# Changing a minibinder against a bacterial thioesterase domain

A tyrosine sits at the end of a strand whose backbone is open to pairing, with helices and loops close by. That was our site, on a bacterial thioesterase domain-containing protein, and we began with an 83-residue minibinder. All structures and outcomes here were computed, not measured.

The target: MKHTFEQKVYYSDTDAYGVVWHGSYLRWLEMGRVEYCEDLGLNLIELEKQDIVMPVTNMNIRYKASGRLNDIVVVDTWIRKITPVTVVFEQTIKNKDSGKLFIQAEFEVVAIRNNGSLHRRMPEVLKNAFEKVLSSCPV

The starting binder: RRLTPEEIEAFLARRRARAQRFGYLGEVNIYVDGVNSPAGLAAFAAAAEETAEEAGLDLDDVTVHVDDRPPMTVRELLDEVRR

A model of the two together, with the target as the first chain:
């Protein structure tokens, strides 16, 4: 399963030369992961009330190229791997018109409590939601 | 159900505060290729600094990998480019 959204590059997303700030890419990547979870029925506010938050514990971001003012970027998000304790998201950001790759990223996420302590195993609500993704590929 | 933009921003703000308060639990690595000039390196360093600060990360906790250079922290890179 893949989540996709489009984002127009506005002035506030760019430096003085009309080139996208690196921080803008991080924000768009995070939006993609949030919306991916929402598509699985995970309401992040309700999870927080259940003492479940999902910080990133490993982040690898490769900046291949950058977009410019008025570009439309396509943000793609999918799960690469699920372990008993983590989920690994993989994401790309590309120019819509040319397909040029701007960003390739990988985010490892773990469940913790609001006080910062780790869940020893992934809470069942998360495991059930993410296992639906894997079961859609039976081979 | 989808979160509103306001709910998303509030959630992201709490997440940044959590990262600041509890520290980052793992590794943060930023890779960039094709940085061929001192001016390009300085521009990347400034961008990396802003990115780390917006994410609530300590500059000593973010490792940058610029072309074939030895890995270094964002703080170390900023110190180099600002000499």
């Amino acid at each position: 399963m893949k989540h996709t959204f489009e984002q127009k590059v506005y002035y506030s997303d760019t430096d003085a030369y009309g080139v996208v700030w690196h921080g803008s890419y991080l924000r768009w990547l995070e939006m993609g992961r949030v919306e991916y979870c929402e598509d699985l029925g995970l309401n992040l506010i309700e999870l927080e009330k259940q003492d479940i938050v999902m910080p990133v514990t490993n982040m690898n971001i490769r900046y291949k190229a950058s977009g410019r003012l008025n570009d439309i970027v396509v943000v793609d998000t999918w799960i690469r791997k699920i372990t008993p304790v983590t989920v690994v998201f993989e994401q790309t950001i590309k120019n819509k018109d040319s397909g040029k790759l701007f960003i390739q990223a990988e985010f490892e996420v773990v469940a913790i409590r609001n006080n910062g302590s780790l869940h020893r195993r992934m809470p069942e609500v998360l495991k059930n939601a993410f296992e639906k993704v894997l079961s859609s590929c039976p081979v | 159900r989808r979160l509103t933009p306001e709910e998303i921003e509030a959630f992201l703000a709490r997440r940044r505060a959590r990262a600041q308060r509890f520290g980052y639990l793992g590794e943060v690595n930023i890779y960039v290729d094709g940085v061929n000039s001192p001016a390009g390196l300085a521009a990347f360093a400034a961008a990396a600094e802003e990115t780390a600060e917006e994410a609530g990360l300590d500059l000593d906790d973010v490792t940058v990998h610029v072309d074939d250079r030895p890995p270094m922290t964002v703080r170390e890179l900023l110190d180099e480019v600002r000499r």

The binder laid its first strand alongside target residues Thr57 to Tyr63, with a helix on either side. Each trial was built on the running best and compared with it.

## Trial 1: L3A, Y24K, E27D, D33N

With L3A, Y24K, E27D and D33N, the binder was predicted to bind less tightly. Among these loop residues, Leu3 had rested on target Glu38, Tyr24 on target Val56, and Glu27 had paired its backbone with the target strand. No reliable pose emerged, so we could not single out a cause.

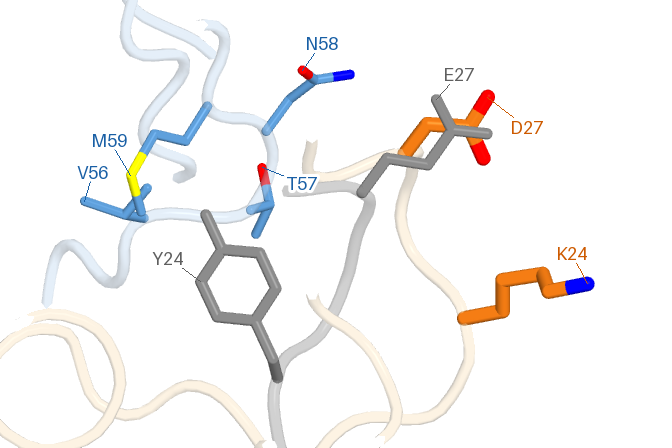
Binder changes E27D and Y24K near target Val56 to Met59, with old side chains gray, new ones orange and target residues blue. The close-ups each come from a single predicted structure, whose polar contacts are dashed; only those that persist from model to model count as bonds in the text.

## Trial 2: L3F, R14G, V28L, N29E

For this binder, L3F, R14G, V28L and N29E hindered predicted binding. Glycine removed the first helix's Arg14, which had salt-bridged target Glu48. On the strand, Val28 had touched target Met59 and Asn29 had hydrogen-bonded to target Asn60. The new pose was too uncertain to interpret.

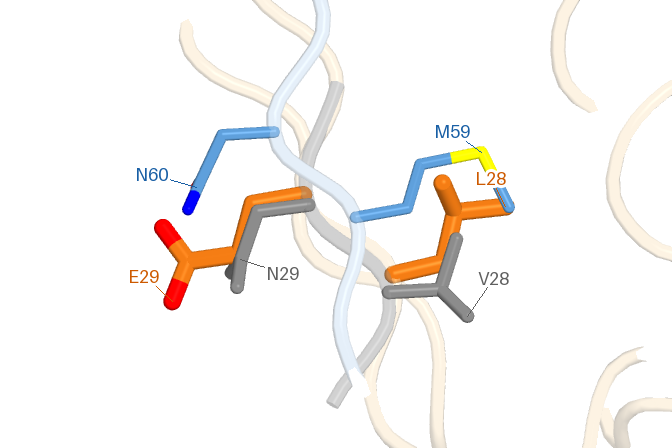
N29E and V28L beside target Met59 and Asn60.

## Trial 3: E27L, Y31M

It seemed that E27L and Y31M left predicted affinity lower. Both positions had paired with the target's backbone, and Tyr31 had lain against target Asn60 and Arg62. Losing that ring may have mattered, but the variant could not be placed dependably.

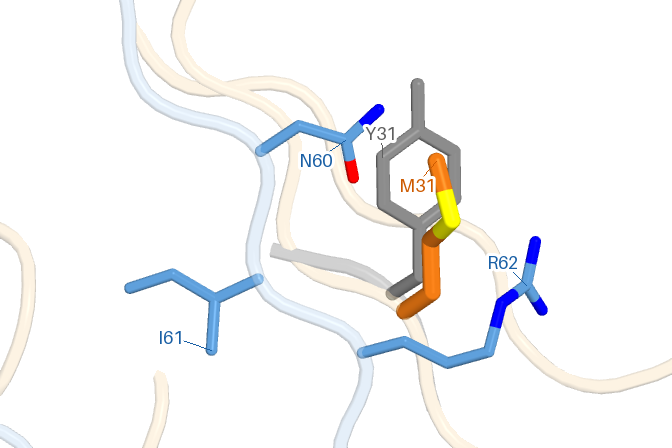
Y31M beside target Asn60, Ile61 and Arg62.

## Trial 4: R14N, L25Y, T51S, E54R

With R14N, L25Y, T51S and E54R, modelled binding was weaker. Asparagine could not keep Arg14's salt bridge, and tyrosine replaced a loop leucine lying on target Thr57. The two second-helix residues had only grazed the target. Again, there was no trustworthy pose.

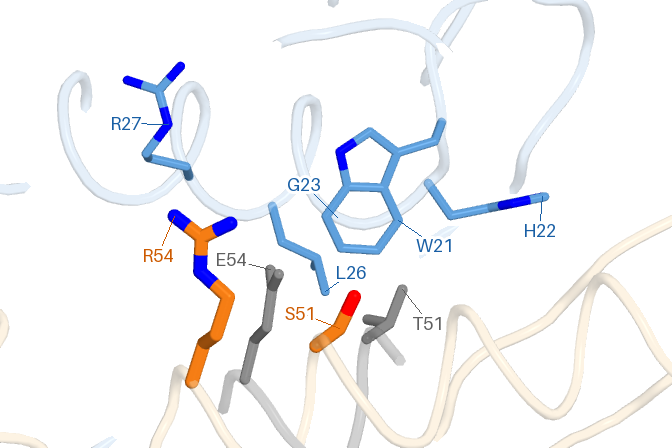
T51S and E54R near target Trp21, His22, Gly23, Leu26 and Arg27.

## Trial 5: R1K, T51R

R1K and T51R were predicted to hinder binding. Arg1, at the binder's tip, had made little contact, and Thr51 had just brushed target His22, Gly23 and Leu26. Arginine might have crowded that spot, though the uncertain pose left this a guess.

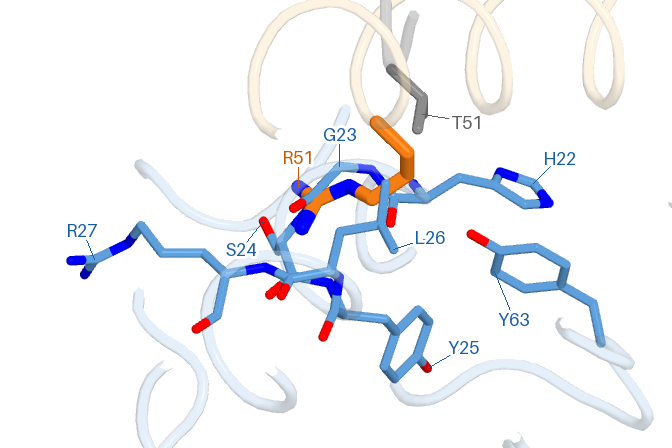
T51R, laid onto the earlier pose, near target His22 to Arg27 and Tyr63.

## Trial 6: R15N, R18L

It seemed that R15N and R18L left predicted affinity far higher, and this became the running best. In the first helix, Arg15 had salt-bridged target Glu30 but sat near the target's positive Arg33; Asn15 instead lay against target Pro55. Leu18 gave up arginine's bonds to target Glu48 and Asn114 while staying on target Val53.

Binder Ile8 and Phe11 also gained contact with target Val34 and Ile45, respectively. Perhaps shorter, uncharged side chains let the helix settle onto this hydrophobic surface, though we could not divide the credit.

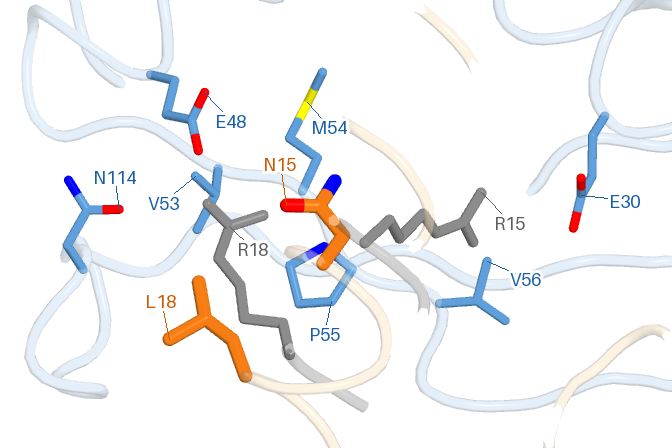
R15N and R18L among target Glu30, Glu48, Val53, Pro55 and Asn114.

## Trial 7: Y24E, I30L

With Y24E and I30L, the binder was expected to bind far less tightly. Tyr24 had been lying on target Ile112, Gly116 and Leu118, hydrogen-bonded to the Gly116 backbone. Glutamate held no lasting contact, plausibly because a charge suits that greasy patch poorly. On the strand, Leu30 kept target Tyr63 and added Ile61.

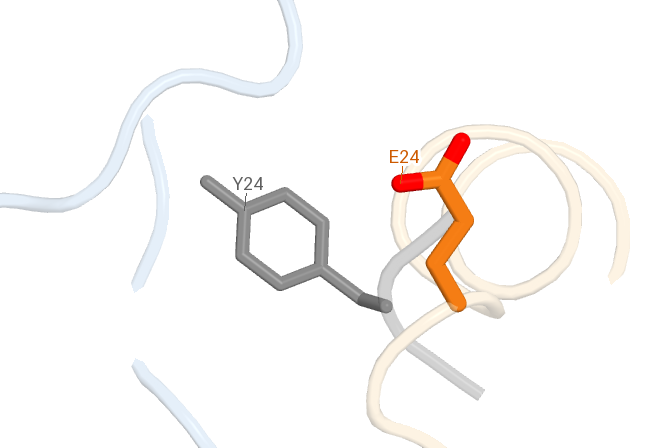
Y24E, with the old binder laid onto the new pose and no target residue close enough to draw.

## Trial 8: F11Y, Y24L

For this binder, F11Y and Y24L helped predicted binding, and both were carried forward. In the first helix, Tyr11 kept target Leu44 and Glu48 but lost Ile45, while Leu24 touched only target Ile112. Those losses did not explain the gain. It may have come from nearby, where binder Leu12 reached target Val34 and binder Asn15 bonded to the target's Met54 backbone.

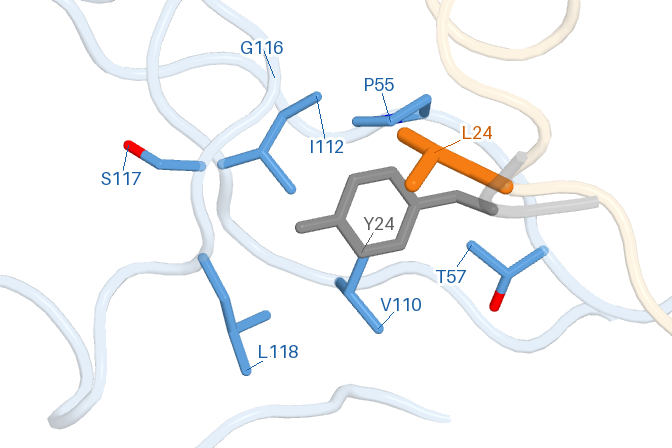
Y24L near target Pro55, Thr57, Ile112, Gly116 and Leu118.

## Trial 9: L3I, E50Y

It seemed that L3I and E50Y left computed affinity much lower. Ile3 spread across target Asn43, Leu44 and Ile45 but lost the backbone hydrogen bond to target Glu38. In the second helix, Glu50 had hydrogen-bonded to both side chain and backbone of target His22. Tyr50 kept neither bond, so the new packing apparently did not repay the polar losses.

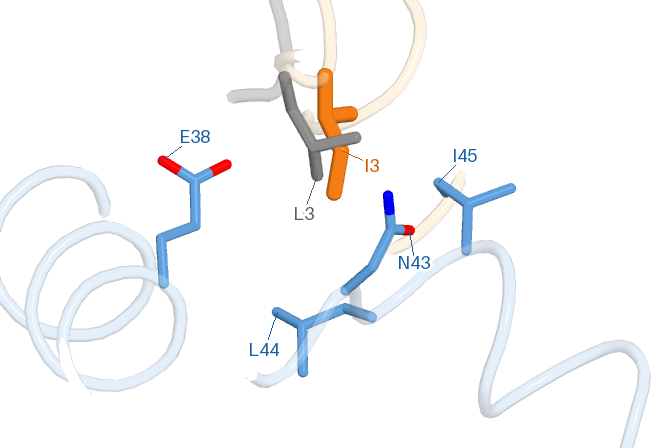
L3I near target Glu38, Asn43, Leu44 and Ile45.

## Trial 10: L24M, A47L

With L24M and A47L, the binder was predicted to hold less tightly. Met24 left target Ile112 for Thr57. In the second helix, Leu47 added target Tyr63 to alanine's contact with His22, but binder Phe44 lost Tyr63 and binder Glu50 lost its bond to the His22 backbone. The larger residue may have displaced its neighbors.

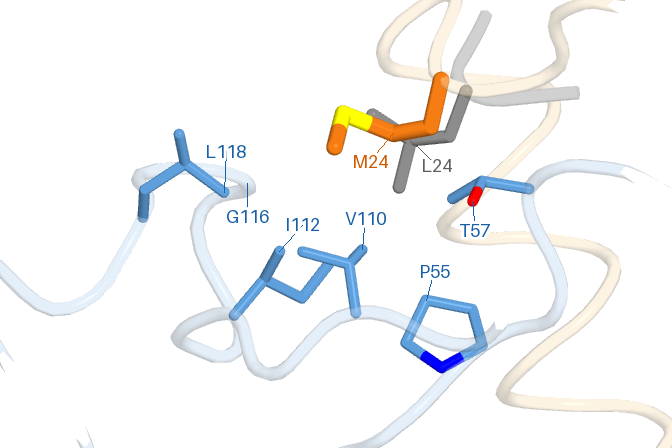
L24M near target Pro55, Thr57, Val110 and Ile112.

## Trial 11: Y11R, N15R

Y11R and N15R hindered modelled binding. Arg11 salt-bridged target Glu48 but gave up tyrosine's packing on target Leu44. Arg15 abandoned target Met54 and Pro55 for Leu44, and the binder's opening loop lost its bonds to target Glu38. As in trial 6, the design without these long positive side chains fared better, perhaps because its helix fitted more snugly.

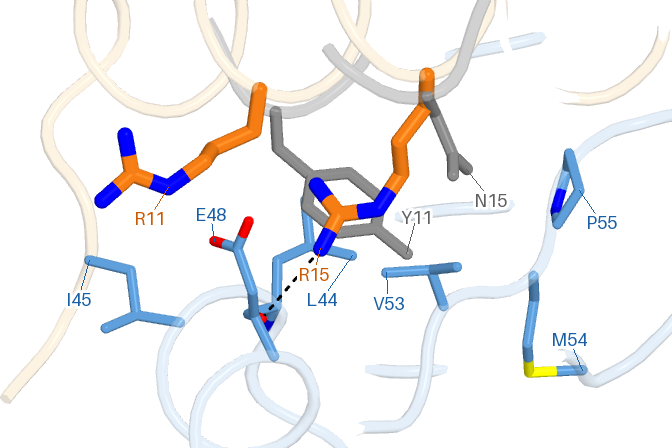
N15R and Y11R near target Leu44, Glu48, Met54 and Pro55.

## Trial 12: L3F, E27H

It seemed that L3F and E27H left predicted affinity far lower. Phe3 touched more of the target, including Val34 and Leu44, yet lost the backbone bond to Glu38. His27 lost the backbone pairing with target Met59. Side chains can disturb such bonds by shifting a loop, which may have happened at either place.

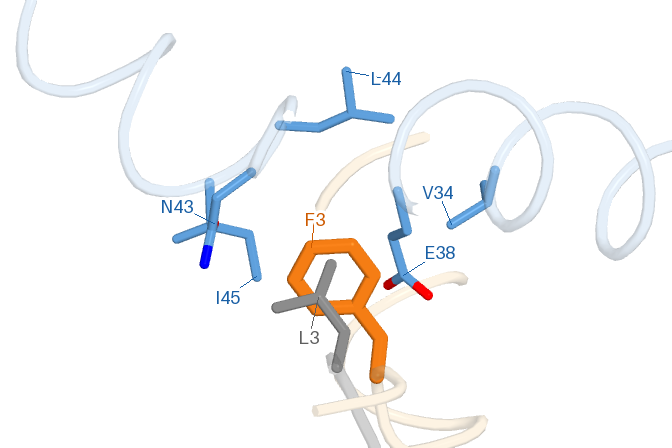
L3F among target Val34, Glu38, Asn43, Leu44 and Ile45.

## Trial 13: L24H, N29L

With L24H and N29L, computed binding was much weaker. His24 kept target Ile112, reached Leu118 and bonded to the Gly116 backbone. Leu29 preserved the strand pairing but could not hydrogen-bond to target Asn60. That loss, together with binder Glu50 losing its bonds to target His22, may have outweighed the gains.

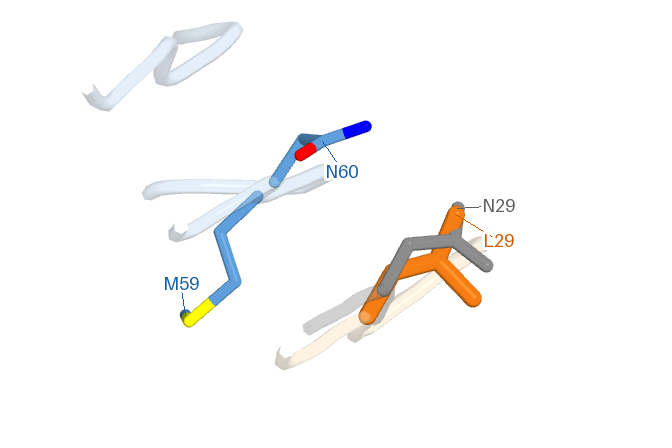
N29L beside target Met59 and Asn60.

## Trial 14: E50H, T51Y

For this binder, E50H and T51Y sharply hindered predicted binding. His50 retained target Trp21 but lost both hydrogen bonds to His22. Tyr51 lay on target Leu26, surrendering threonine's hydrogen bond to target Tyr63. This face of the second helix seemed to need its particular polar partners more than extra rings.

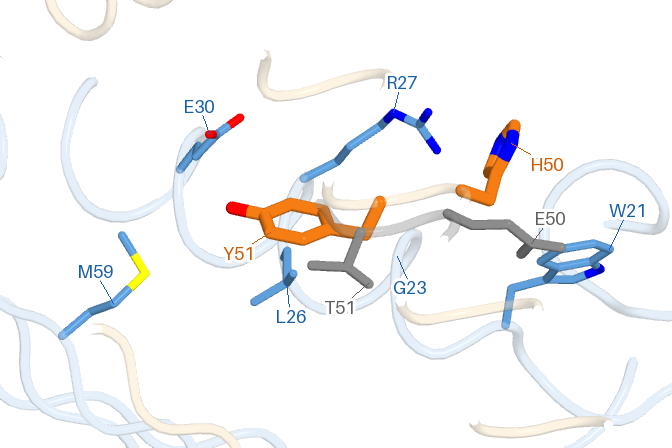
T51Y and E50H near target Trp21, Gly23, Leu26 and Arg27, with the old binder laid onto the new pose.

## Trial 15: L12Y, I30L, Y31D, V32N

It seemed that L12Y, I30L, Y31D and V32N left modelled affinity far lower. Tyr12 kept leucine's contacts with target Glu30 and Val34, and position 32 remained marginal. Leu30 moved from target Tyr63 to Ile61. Asp31 salt-bridged target Arg62 but no longer covered Asn60. Binder Thr51 also lost its bond to target Tyr63, so a loosened hold on that tyrosine may have contributed.

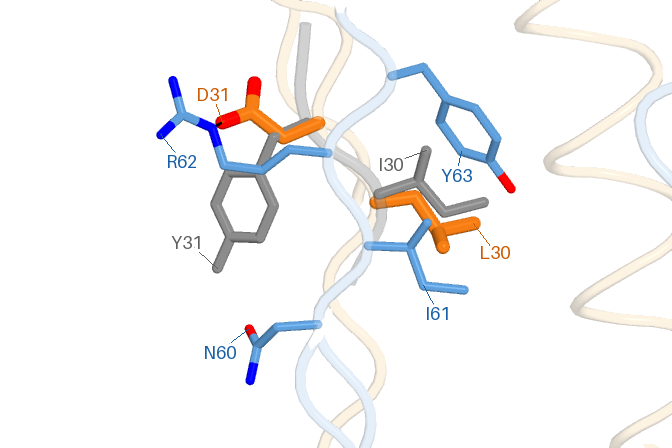
Y31D and I30L along target Asn60, Ile61, Arg62 and Tyr63.

## Trial 16: I8R, L24Y, V64A, D67N

With I8R, L24Y, V64A and D67N, the binder was predicted to bind more tightly, and all four entered the running best. Arg8, in the first helix, kept isoleucine's packing on target Met31 and Val34. Positions 64 and 67 had no persistent target contact before or after.

The restored Tyr24 lay on target Ile112 and Gly116 and hydrogen-bonded to the backbones of Gly116 and Leu118. That was a plausible source of the gain, although leucine had replaced tyrosine in a successful pair in trial 8, so context probably mattered.

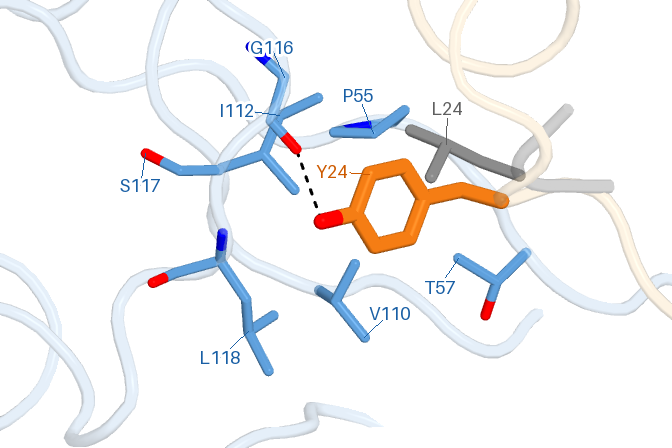
L24Y near target Val110, Ile112, Gly116 and Leu118.

## Trial 17: I30L, A55I

I30L and A55I were roughly neutral for predicted binding, and the running best stayed. Leu30 added target Ile61 to Tyr63, and Ile55, in the second helix, reached target Leu26 and Met59. The extra packing brought no clear benefit. Leucine's acceptability here hinted that Y24E had been the costlier change in trial 7.

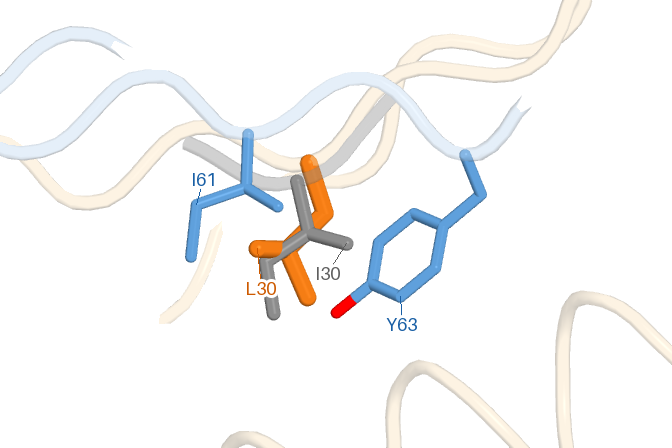
I30L against target Ile61 and Tyr63.

## Trial 18: L3F, L12V, L25Q, A47I

It seemed that L3F, L12V, L25Q and A47I left predicted affinity much lower. Phe3 kept its bond to target Glu38 this time, but Val12 lost target Val34 and Gln25 only skimmed target Thr57. Ile47 reached target Tyr63 while binder Phe44 lost it, echoing the possible crowding in trial 10.

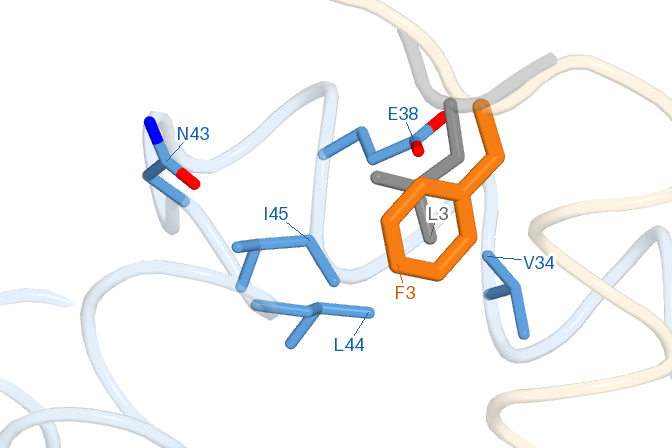
L3F beside target Val34, Glu38, Leu44 and Ile45.

## What this target wants

The overall best came from trial 16. It carried I8R, F11Y, R15N, R18L, V64A and D67N, and was predicted to bind far better than the start, with a confidently modelled interface.

Its sequence: RRLTPEEREAYLARNRALAQRFGYLGEVNIYVDGVNSPAGLAAFAAAAEETAEEAGLDLDDVTAHVNDRPPMTVRELLDEVRR

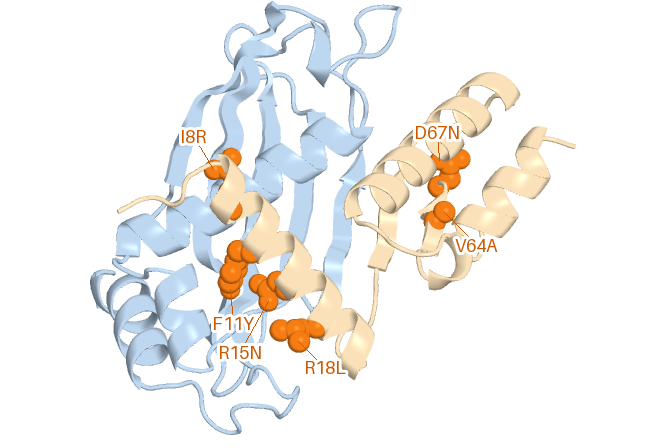
The final complex, target pale blue and binder pale orange, with side chains that differ from the start as orange spheres.

The predictions favored binder residues 26 to 31 pairing with the target strand, with Asn29 bonding to target Asn60 and Tyr31 covering Arg62. Along the first helix, they favored an aromatic at 11, leucines at 12 and 18, and a short polar Asn15, facing target Leu44, Val34, Val53 and Pro55. In the loops, they favored Leu3 by target Glu38 and Ile45, and tyrosine or leucine at 24 against target Ile112. The second helix did best with a small Ala47, Glu50 bonding to target His22, and Thr51 bonding to target Tyr63.

Changes always came in groups, so each preference remains an inference. The predictions leaned against arginine at binder positions 11, 15 and 18, charge at 24, and bulk at 47 or 51. Added packing or a new salt bridge seldom looked worthwhile when it cost an existing hydrogen bond.